Scientist: The target is a DUF6957 domain-containing protein from an unclassified Pseudomonas, with the sequence MVSDSDLLGDLFYGFARPLHGSWLNDDELIRLSREVFPSKPYCIVRNWMLLDVILSEPLRKELKARGQQPVVLYAQSVISHSSGTKAPGQSVCTSFQDFFDDGFFESDETLYILAGRGSRKHTNLRAIAALRASVKAA

The starting nanobody, numbered sequentially along its chain, is QVQLVESGGGLVQAGGSLRLSCAASGFTISGAILAWYRQAPGKEREWVAAIYGSGSRTKYADSVKGRFTISRDNAKNTVYLQMNSLKPEDTAVYYCYVGYRGTYWGQGTQVTVSA

In silico complex, binder last:
């Protein structure tokens, strides 16, 4: 039996494709985001992973019907959240992707701005469940 | 180095249209926000429109929504601001902005809307 600890170990320390988000520093990202997105919740994050979740065909069809993709964003470090519901230094694990292009990820009516280096990899629903439980317990 | 060259400003009567252009070079668009700001005489510079996510996402200030359209031509690395139904209140110097490795501004182009 694979434990949650084993699932999280593989998730965090296994191979992943390197990516890069915004090159702006934290102060510039905060300033720009306040001007551009005043009426929309946003969250600037660092040390992030895009997780392509392997789903059964029925589940994949359900997501597609809602206009979503089987991708979850995890980030170790919140830099700034527009409403303050996430404190700096907290981790976050999102619901499924509503939108992603070039460092801008949307889920649950929140814009996630991906700063600096990150990665992308495949995983499964059991690992996601373990990850979400880990984020909530913190 | 990042360079921004603006064009397309001028004098136009109320109700008219103008198209501003900003040719950008020296940066990777990945993760960048491209935007237009404006500054009217005696007022603070204000954000007008932004385009991000390789051009698939746009945002507008409430004062211009429905009248202005920001767009991008990736092959020319150029950002446009199509301004329709212009009002005297739109009179300002319009600036192209790039959020890349720091903040970069164009020289500005004057738009004057006469009654």
């Amino acid at each position: 039996m694979v434990s949650d600890s084993d699932l999280l170990g593989d998730l965090f320390y296994g191979f992943a494709r390197p990516l890069h988000g915004s090159w702006l520093n934290d102060d510039e990202l905060i300033r720009l985001s306040r001007e551009v997105f005043p009426s929309k919740p946003y969250c600037i994050v660092r040390n992030w992973m895009l997780l392509d979740v392997i789903l059964s065909e029925p589940l994949r069809k359900e997501l597609k019907a809602r206009g979503q993709q089987p991708v979850v964003l995890y980030a170790q470090s919140v830099i700034s959240h527009s409403s303050g519901t996430k404190a700096p230094g907290q981790s976050v694990c999102t619901s499924f992707q509503d939108f992603f292009d070039d460092g801008f990820f949307e889920s649950d009516e929140t814009l996630y701005i991906l700063a600096g280096r990150g990665s992308r990899k495949h995983t499964n629903l059991r690992a996601i469940a373990a990850l979400r439980a880990s984020v909530k317990a913190a | 180095q990042v360079q921004l060259v603006e064009s397309g400003g001028g004098l136009v009567q109320a109700g008219g249209s103008l198209r501003l252009s900003c040719a950008a070079s020296g940066f990777t668009i990945s993760g960048a926000i491209l935007a237009w700001y404006r500054q009217a005489p005696g007022k603070e510079r204000e954000w007008v429109a932004a385009i991000y996510g390789s051009g698939s996402r746009t945002k507008y200030a409430d004062s211009v929504k429905g009248r202005f359209t920001i767009s991008r031509d990736n092959a020319k690395n150029t950002v446009y601001l199509q301004m329709n139904s212009l009002k005297p209140e739109d009179t300002a110097v319009y600036y192209c902005y790039v959020g890349y490795r720091g903040t970069y501004w164009g020289q500005g182009t004057q738009v004057t809307v006469s009654a």

Colleague: All structures and binding effects here are a prediction model's estimates, presumably reasonable but not measured.

Scientist: The first trial is p.Tyr100Asp in CDR3, where the tyrosine only grazes the target's Trp23 and Leu24. What happens?

Colleague: Predicted binding is weaker, so the starting design remains the baseline. No reliable pose emerges. A charged group may suit those hydrophobic neighbours poorly, though such light contact explains little.

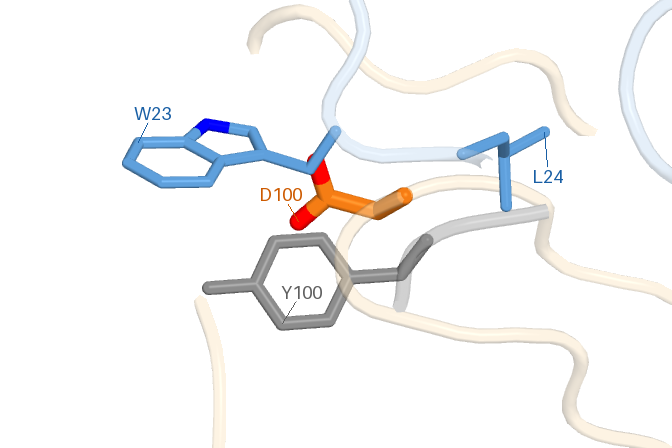
Close-up of p.Tyr100Asp with target Trp23 and Leu24, showing the old side chain in gray, the new in orange and target residues in blue. Each close-up shows one of several predicted models, with close polar atoms joined by dashes; the text counts only contacts that most of the models share.

Scientist: What about p.Gly31Arg/p.Tyr100Asp? Gly31, in CDR1, hydrogen-bonds through its backbone to the target's Asp102.

Colleague: The pair is predicted to strengthen binding and becomes the baseline. The binder's Arg31 keeps that bond, adds one to the target's His20 backbone, and rests against Gly21 and Asp102. Asp100 still only brushes the target, while binder Ile33 gains contact with Phe37. Since Asp100 alone was a setback, the arginine appears responsible, probably by reaching polar partners that glycine cannot.

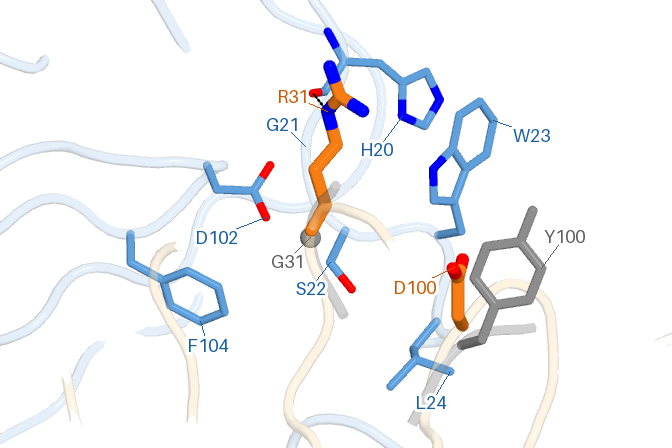
Close-up of p.Gly31Arg/p.Tyr100Asp with target residues including His20, Gly21 and Asp102.

Scientist: Next is p.Ala32Ile/p.Gly99Leu. Ala32 in CDR1 lightly touches the target's Asp102 and Phe104, and Gly99 in CDR3 skims its Leu24.

Colleague: Predicted binding is much weaker, and the model cannot place the binder with confidence. Both mutations add bulk where room may be scarce, but this trial cannot separate them.

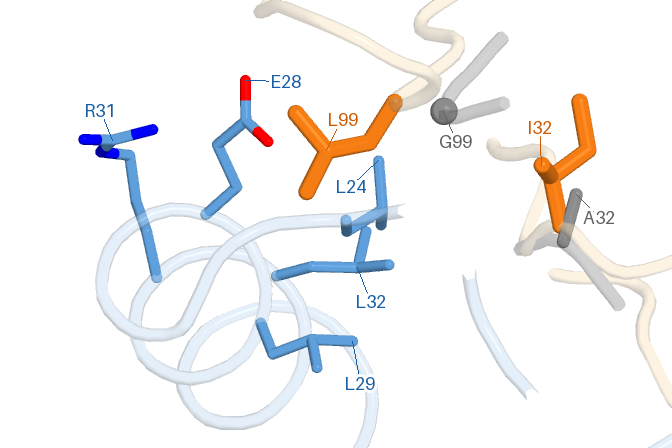
Close-up of p.Ala32Ile/p.Gly99Leu with target residues including Leu24, Glu28 and Leu32.

Scientist: In CDR2, Gly53 has faint contact with the target's Asp101, Asp102 and Phe104, and Ser54 hydrogen-bonds to Asp101. How does p.Gly53Ser/p.Ser54Asp fare?

Colleague: It is predicted to weaken binding greatly, leaving no dependable pose. The new aspartate could be repelled by the target's two, or the turn may need its glycine.

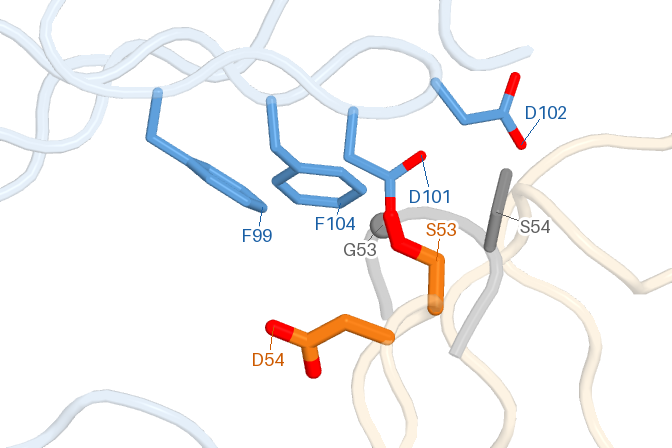
Close-up of p.Gly53Ser/p.Ser54Asp with target Phe99, Asp101, Asp102 and Phe104.

Scientist: And p.Thr28Ser? That CDR1 threonine has no lasting contact with the target.

Colleague: Predicted binding is far weaker. The serine makes no lasting contact either. Elsewhere, binder Ile33 loses the target's Phe37 and Tyr52 loses Leu111, while Ser54 gains a backbone hydrogen bond to Asp101. These shifts don't readily explain so large a drop.

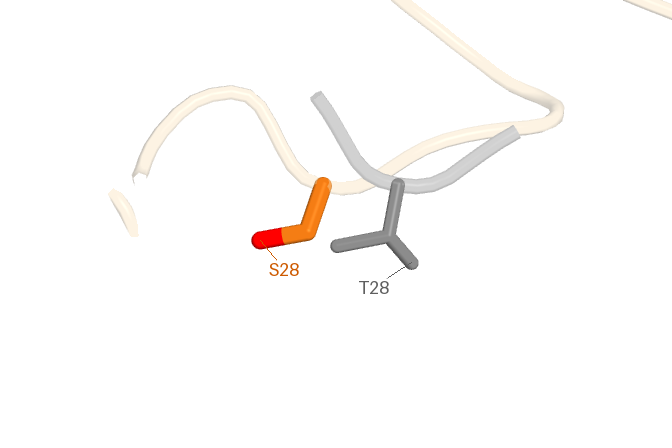
Close-up of p.Thr28Ser, with no target residue near enough to draw.

Scientist: Take p.Arg31Gly/p.Ile33Val in CDR1. The arginine engages the target's His20, Gly21 and Asp102, and the isoleucine lies against Leu32, Phe37 and Phe104.

Colleague: Together they are predicted to weaken binding sharply, and the pose becomes uncertain. Losing the arginine's reach and trimming a hydrophobic contact could each contribute.

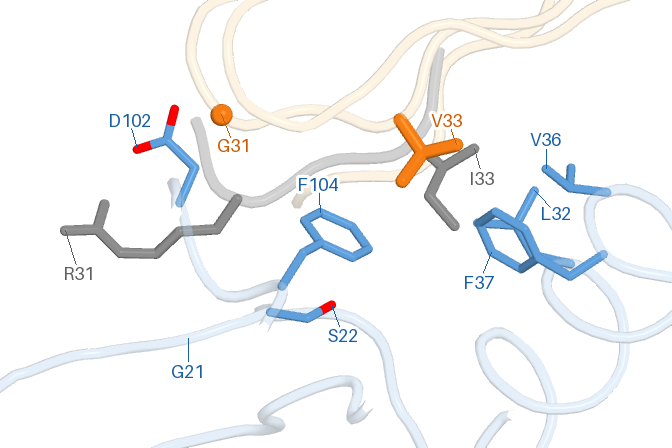
Close-up of p.Arg31Gly/p.Ile33Val with target residues including Leu32, Phe37, Asp102 and Phe104.

Scientist: What does p.Tyr52Val/p.Arg101Tyr do? Tyr52 in CDR2 sits against the target's Phe37, Phe104 and Leu111, and Arg101 in CDR3 against Trp23.

Colleague: Predicted binding is much weaker, with no trustworthy placement. Valine is probably too small to cover those phenylalanines, and tyrosine may replace arginine poorly beside the tryptophan. Either or both could be the cause.

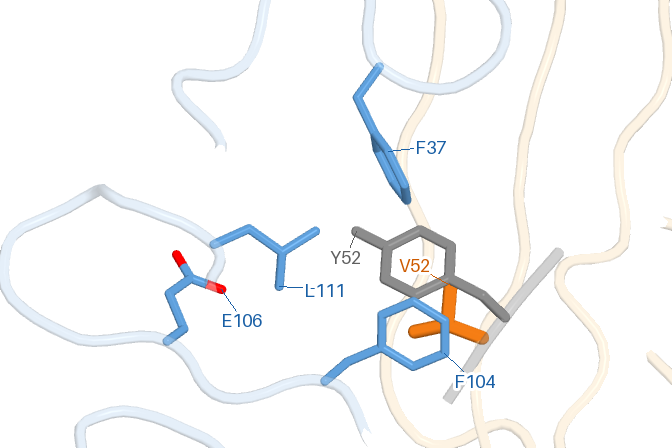
Close-up of p.Tyr52Val with target Phe37, Phe104, Glu106 and Leu111.

Scientist: Now p.Arg31Gly/p.Asp100Glu. The arginine meets the target's His20, Gly21 and Asp102, while the aspartate just brushes Trp23 and Leu24.

Colleague: This combination is predicted to weaken binding. Gly31 retains only the backbone bond to Asp102, Glu100 stays peripheral, and binder Ile33 loses the target's Phe37. The missing arginine contacts are the likelier cause, though the glutamate is not tested alone.

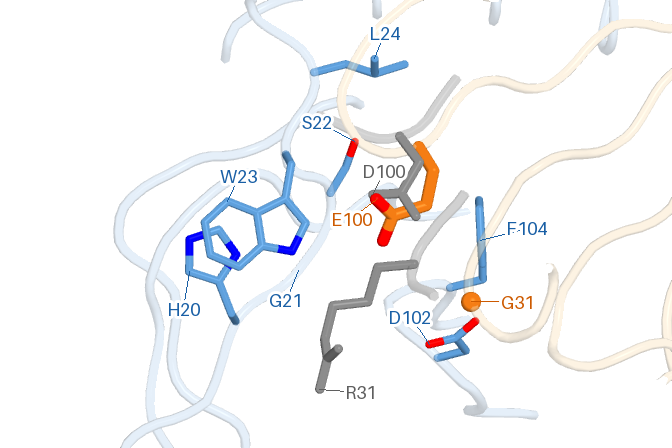
Close-up of p.Arg31Gly/p.Asp100Glu with target residues including His20, Trp23, Leu24 and Asp102.

Scientist: Tyr97, at the base of CDR3, leans on Leu32 in a target helix. What of p.Tyr97Phe?

Colleague: Predicted binding is weaker. The ring still meets Leu32, while binder Trp47 gains the target's Pro38 and Lys59 loses Val36. Only a hydroxyl is removed, so that group may be useful near the helix's polar residues.

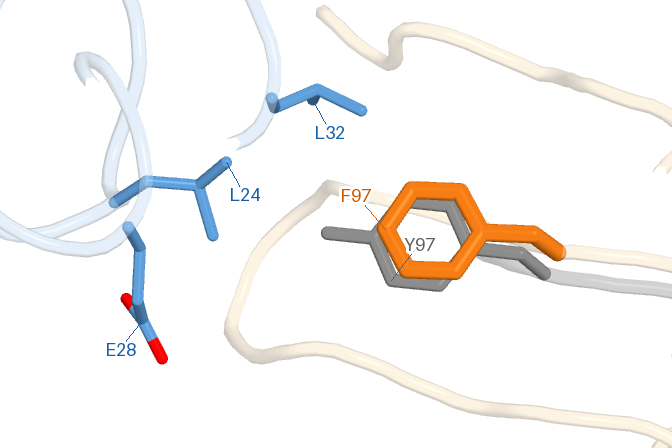
Close-up of p.Tyr97Phe with target Leu24, Glu28 and Leu32.

Scientist: How about p.Gly99Leu by itself, replacing the glycine that skims the target's Leu24?

Colleague: It is predicted to weaken binding severely, with no convincing pose. Leucine may crowd the target or distort CDR3. This could account for the earlier result with p.Ala32Ile, whose own effect remains unknown.

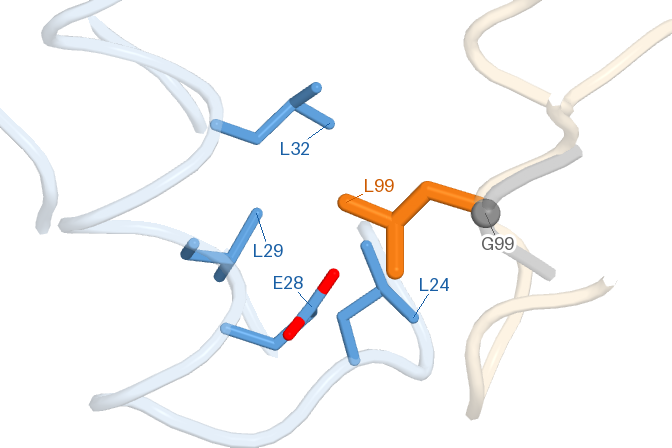
Close-up of p.Gly99Leu laid onto the baseline's pose, with target Leu24, Glu28, Leu29 and Leu32.

Scientist: And p.Ile33Glu, where the isoleucine contacts the target's Leu32, Phe37 and Phe104?

Colleague: Predicted binding is far weaker, and no secure placement is found. Burying a carboxylate among those hydrophobic side chains would likely mean shedding water without gaining a polar partner.

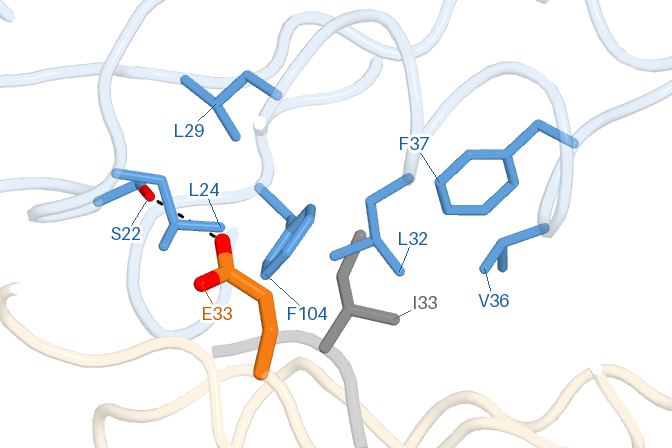
Close-up of p.Ile33Glu with target residues including Leu32, Phe37 and Phe104.

Scientist: Next comes p.Thr28Ser/p.Ser54Ile. Thr28 stays clear of the target, and Ser54 hydrogen-bonds to its Asp101.

Colleague: Predicted binding is stronger, and both mutations enter the baseline. Ser28 remains out of contact. Ile54 lies against the target's Asp102, and both it and binder Gly55 form backbone hydrogen bonds to Asp101. Binder Arg31 gives up Gly21 and its backbone bond to Asp102, and Ile33 loses Phe37. Because Ser28 alone fared badly, the isoleucine seems to supply the gain, perhaps by adding contact while the backbone satisfies Asp101.

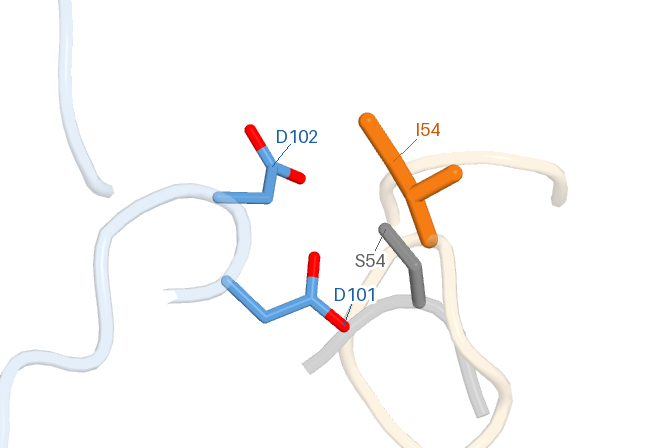
Close-up of p.Ser54Ile with target Asp101 and Asp102.

Scientist: What follows from p.Gly102Met? This CDR3 glycine is only just in touch with the target's Leu24.

Colleague: Predicted binding is essentially unchanged, and the baseline keeps glycine. Methionine finds no consistent contact, so it probably points away from the interface.

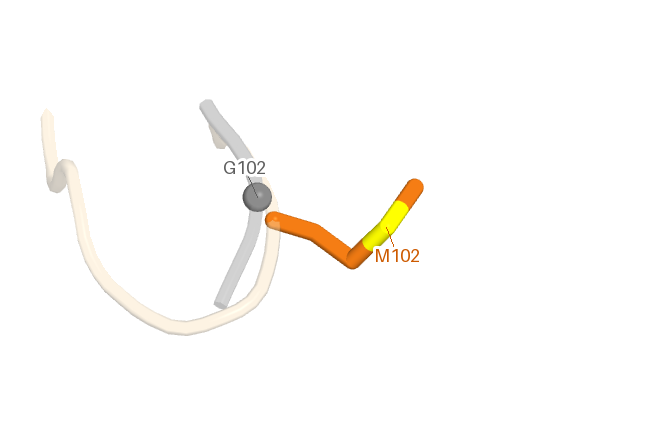
Close-up of p.Gly102Met, with no target residue near enough to draw.

Scientist: Then p.Tyr52Lys, at the tyrosine resting on the target's Phe37 and Phe104?

Colleague: That is predicted to weaken binding greatly, and the pose is no longer reliable. Lysine trades a broad ring for a flexible, charged chain. As with the earlier pair containing valine, this suggests the phenylalanines favor an aromatic partner.

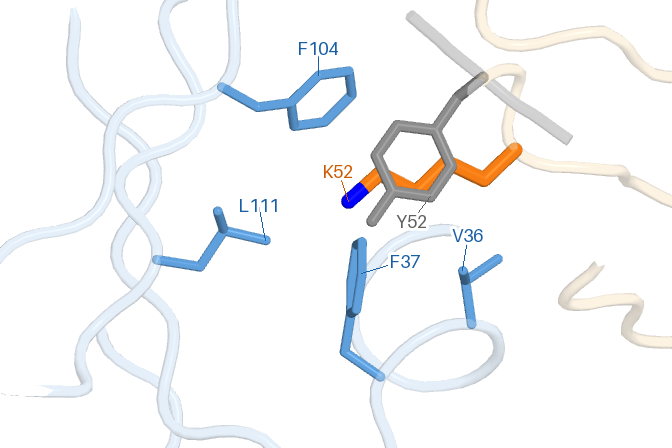
Close-up of p.Tyr52Lys with target Val36, Phe37, Phe104 and Leu111.

Scientist: Arg57 in CDR2 lies against Phe99 on a target strand. What does p.Arg57Leu do?

Colleague: The mutation is predicted to strengthen binding and joins the baseline. Leu57 touches both Phe99 and Asp101 of the target. A compact hydrophobic side chain plausibly fits that ring better. The gain comes even though binder Ile33 loses Phe104 and framework Arg45 approaches the target's own positively charged Arg31.

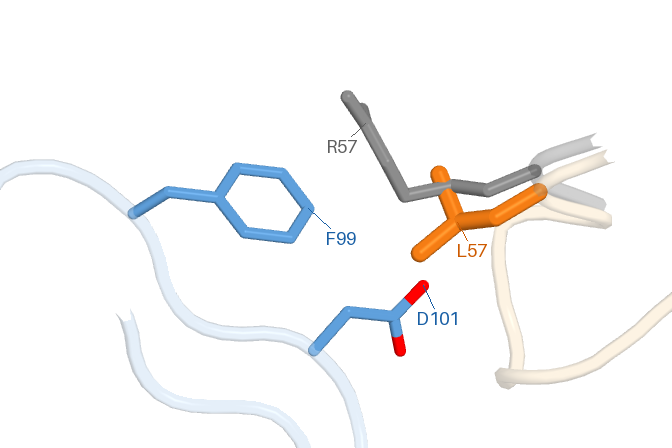
Close-up of p.Arg57Leu with target Phe99 and Asp101.

Scientist: What about p.Thr103Ile in CDR3? The threonine rests against the target's helical Glu28.

Colleague: Predicted binding is much weaker. Isoleucine still touches Glu28, binder Ile33 regains Phe104, and Arg45 leaves its like-charged neighbour. However, hydrogen bonds disappear between binder Tyr37 and target Arg31, and between binder Tyr97 and target Glu28. The larger, nonpolar side chain probably disturbs this polar network.

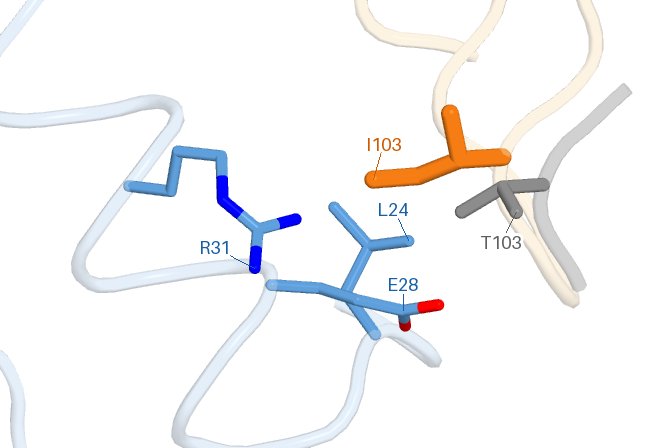
Close-up of p.Thr103Ile with target Leu24, Glu28 and Arg31.

Scientist: And p.Arg101Ile, where the arginine lies against Trp23 in a target loop?

Colleague: It is predicted to weaken binding drastically, with no credible pose. Arginine can lay its flat, charged end across a tryptophan ring, which isoleucine cannot mimic. Losing such an interaction would also fit the earlier pair that put tyrosine here.

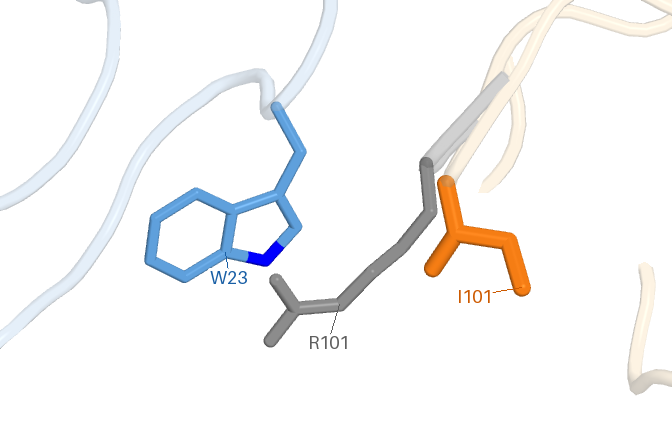
Close-up of p.Arg101Ile laid onto the baseline's pose, with target Trp23.

Scientist: Which design is best overall?

Colleague: The one carrying p.Thr28Ser/p.Gly31Arg/p.Ser54Ile/p.Arg57Leu/p.Tyr100Asp. Its predicted binding is far stronger than the starting design's, and its interface is modelled with confidence. Its sequence is QVQLVESGGGLVQAGGSLRLSCAASGFSISRAILAWYRQAPGKEREWVAAIYGIGSLTKYADSVKGRFTISRDNAKNTVYLQMNSLKPEDTAVYYCYVGDRGTYWGQGTQVTVSA

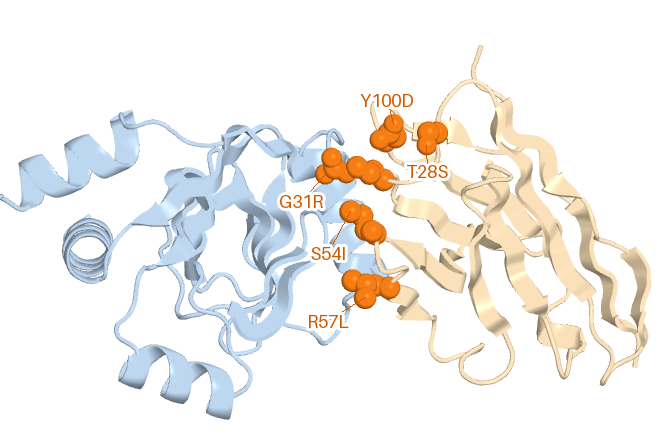
The whole final complex, with the target pale blue, the binder pale orange and side chains that differ from the start as orange spheres.

Scientist: So what does this target want from a binder?

Colleague: The predictions favor hydrophobic contacts bordered by well-placed polar groups. Binder Ile33 covers the target's Leu32, Tyr52 its Phe37 and Phe104, and Leu57 its Phe99. Trp47 and Ala50, neither varied here, meet the target's Val36.

Around these, binder position 31 favors arginine, which in the final model hydrogen-bonds to the target's His20 and forms a salt bridge with Asp102. Position 54 favors isoleucine against Asp102, with the binder's backbone bonding to Asp101. Binder Arg101 is favored beside the target's Trp23. Along the helix, binder Tyr37 hydrogen-bonds to Arg31 and Glu35, and Tyr97 to Glu28, with a small, polar Thr103 alongside.

The predictions disfavor charge at binder positions 33 and 52, bulk at 99, isoleucine at 101 or 103, loss of Tyr97's hydroxyl, and possibly an acid at 54. Ser28 and Asp100 are carried along with helpful partners, and since each alone is predicted to weaken binding, neither is a feature to copy on its own.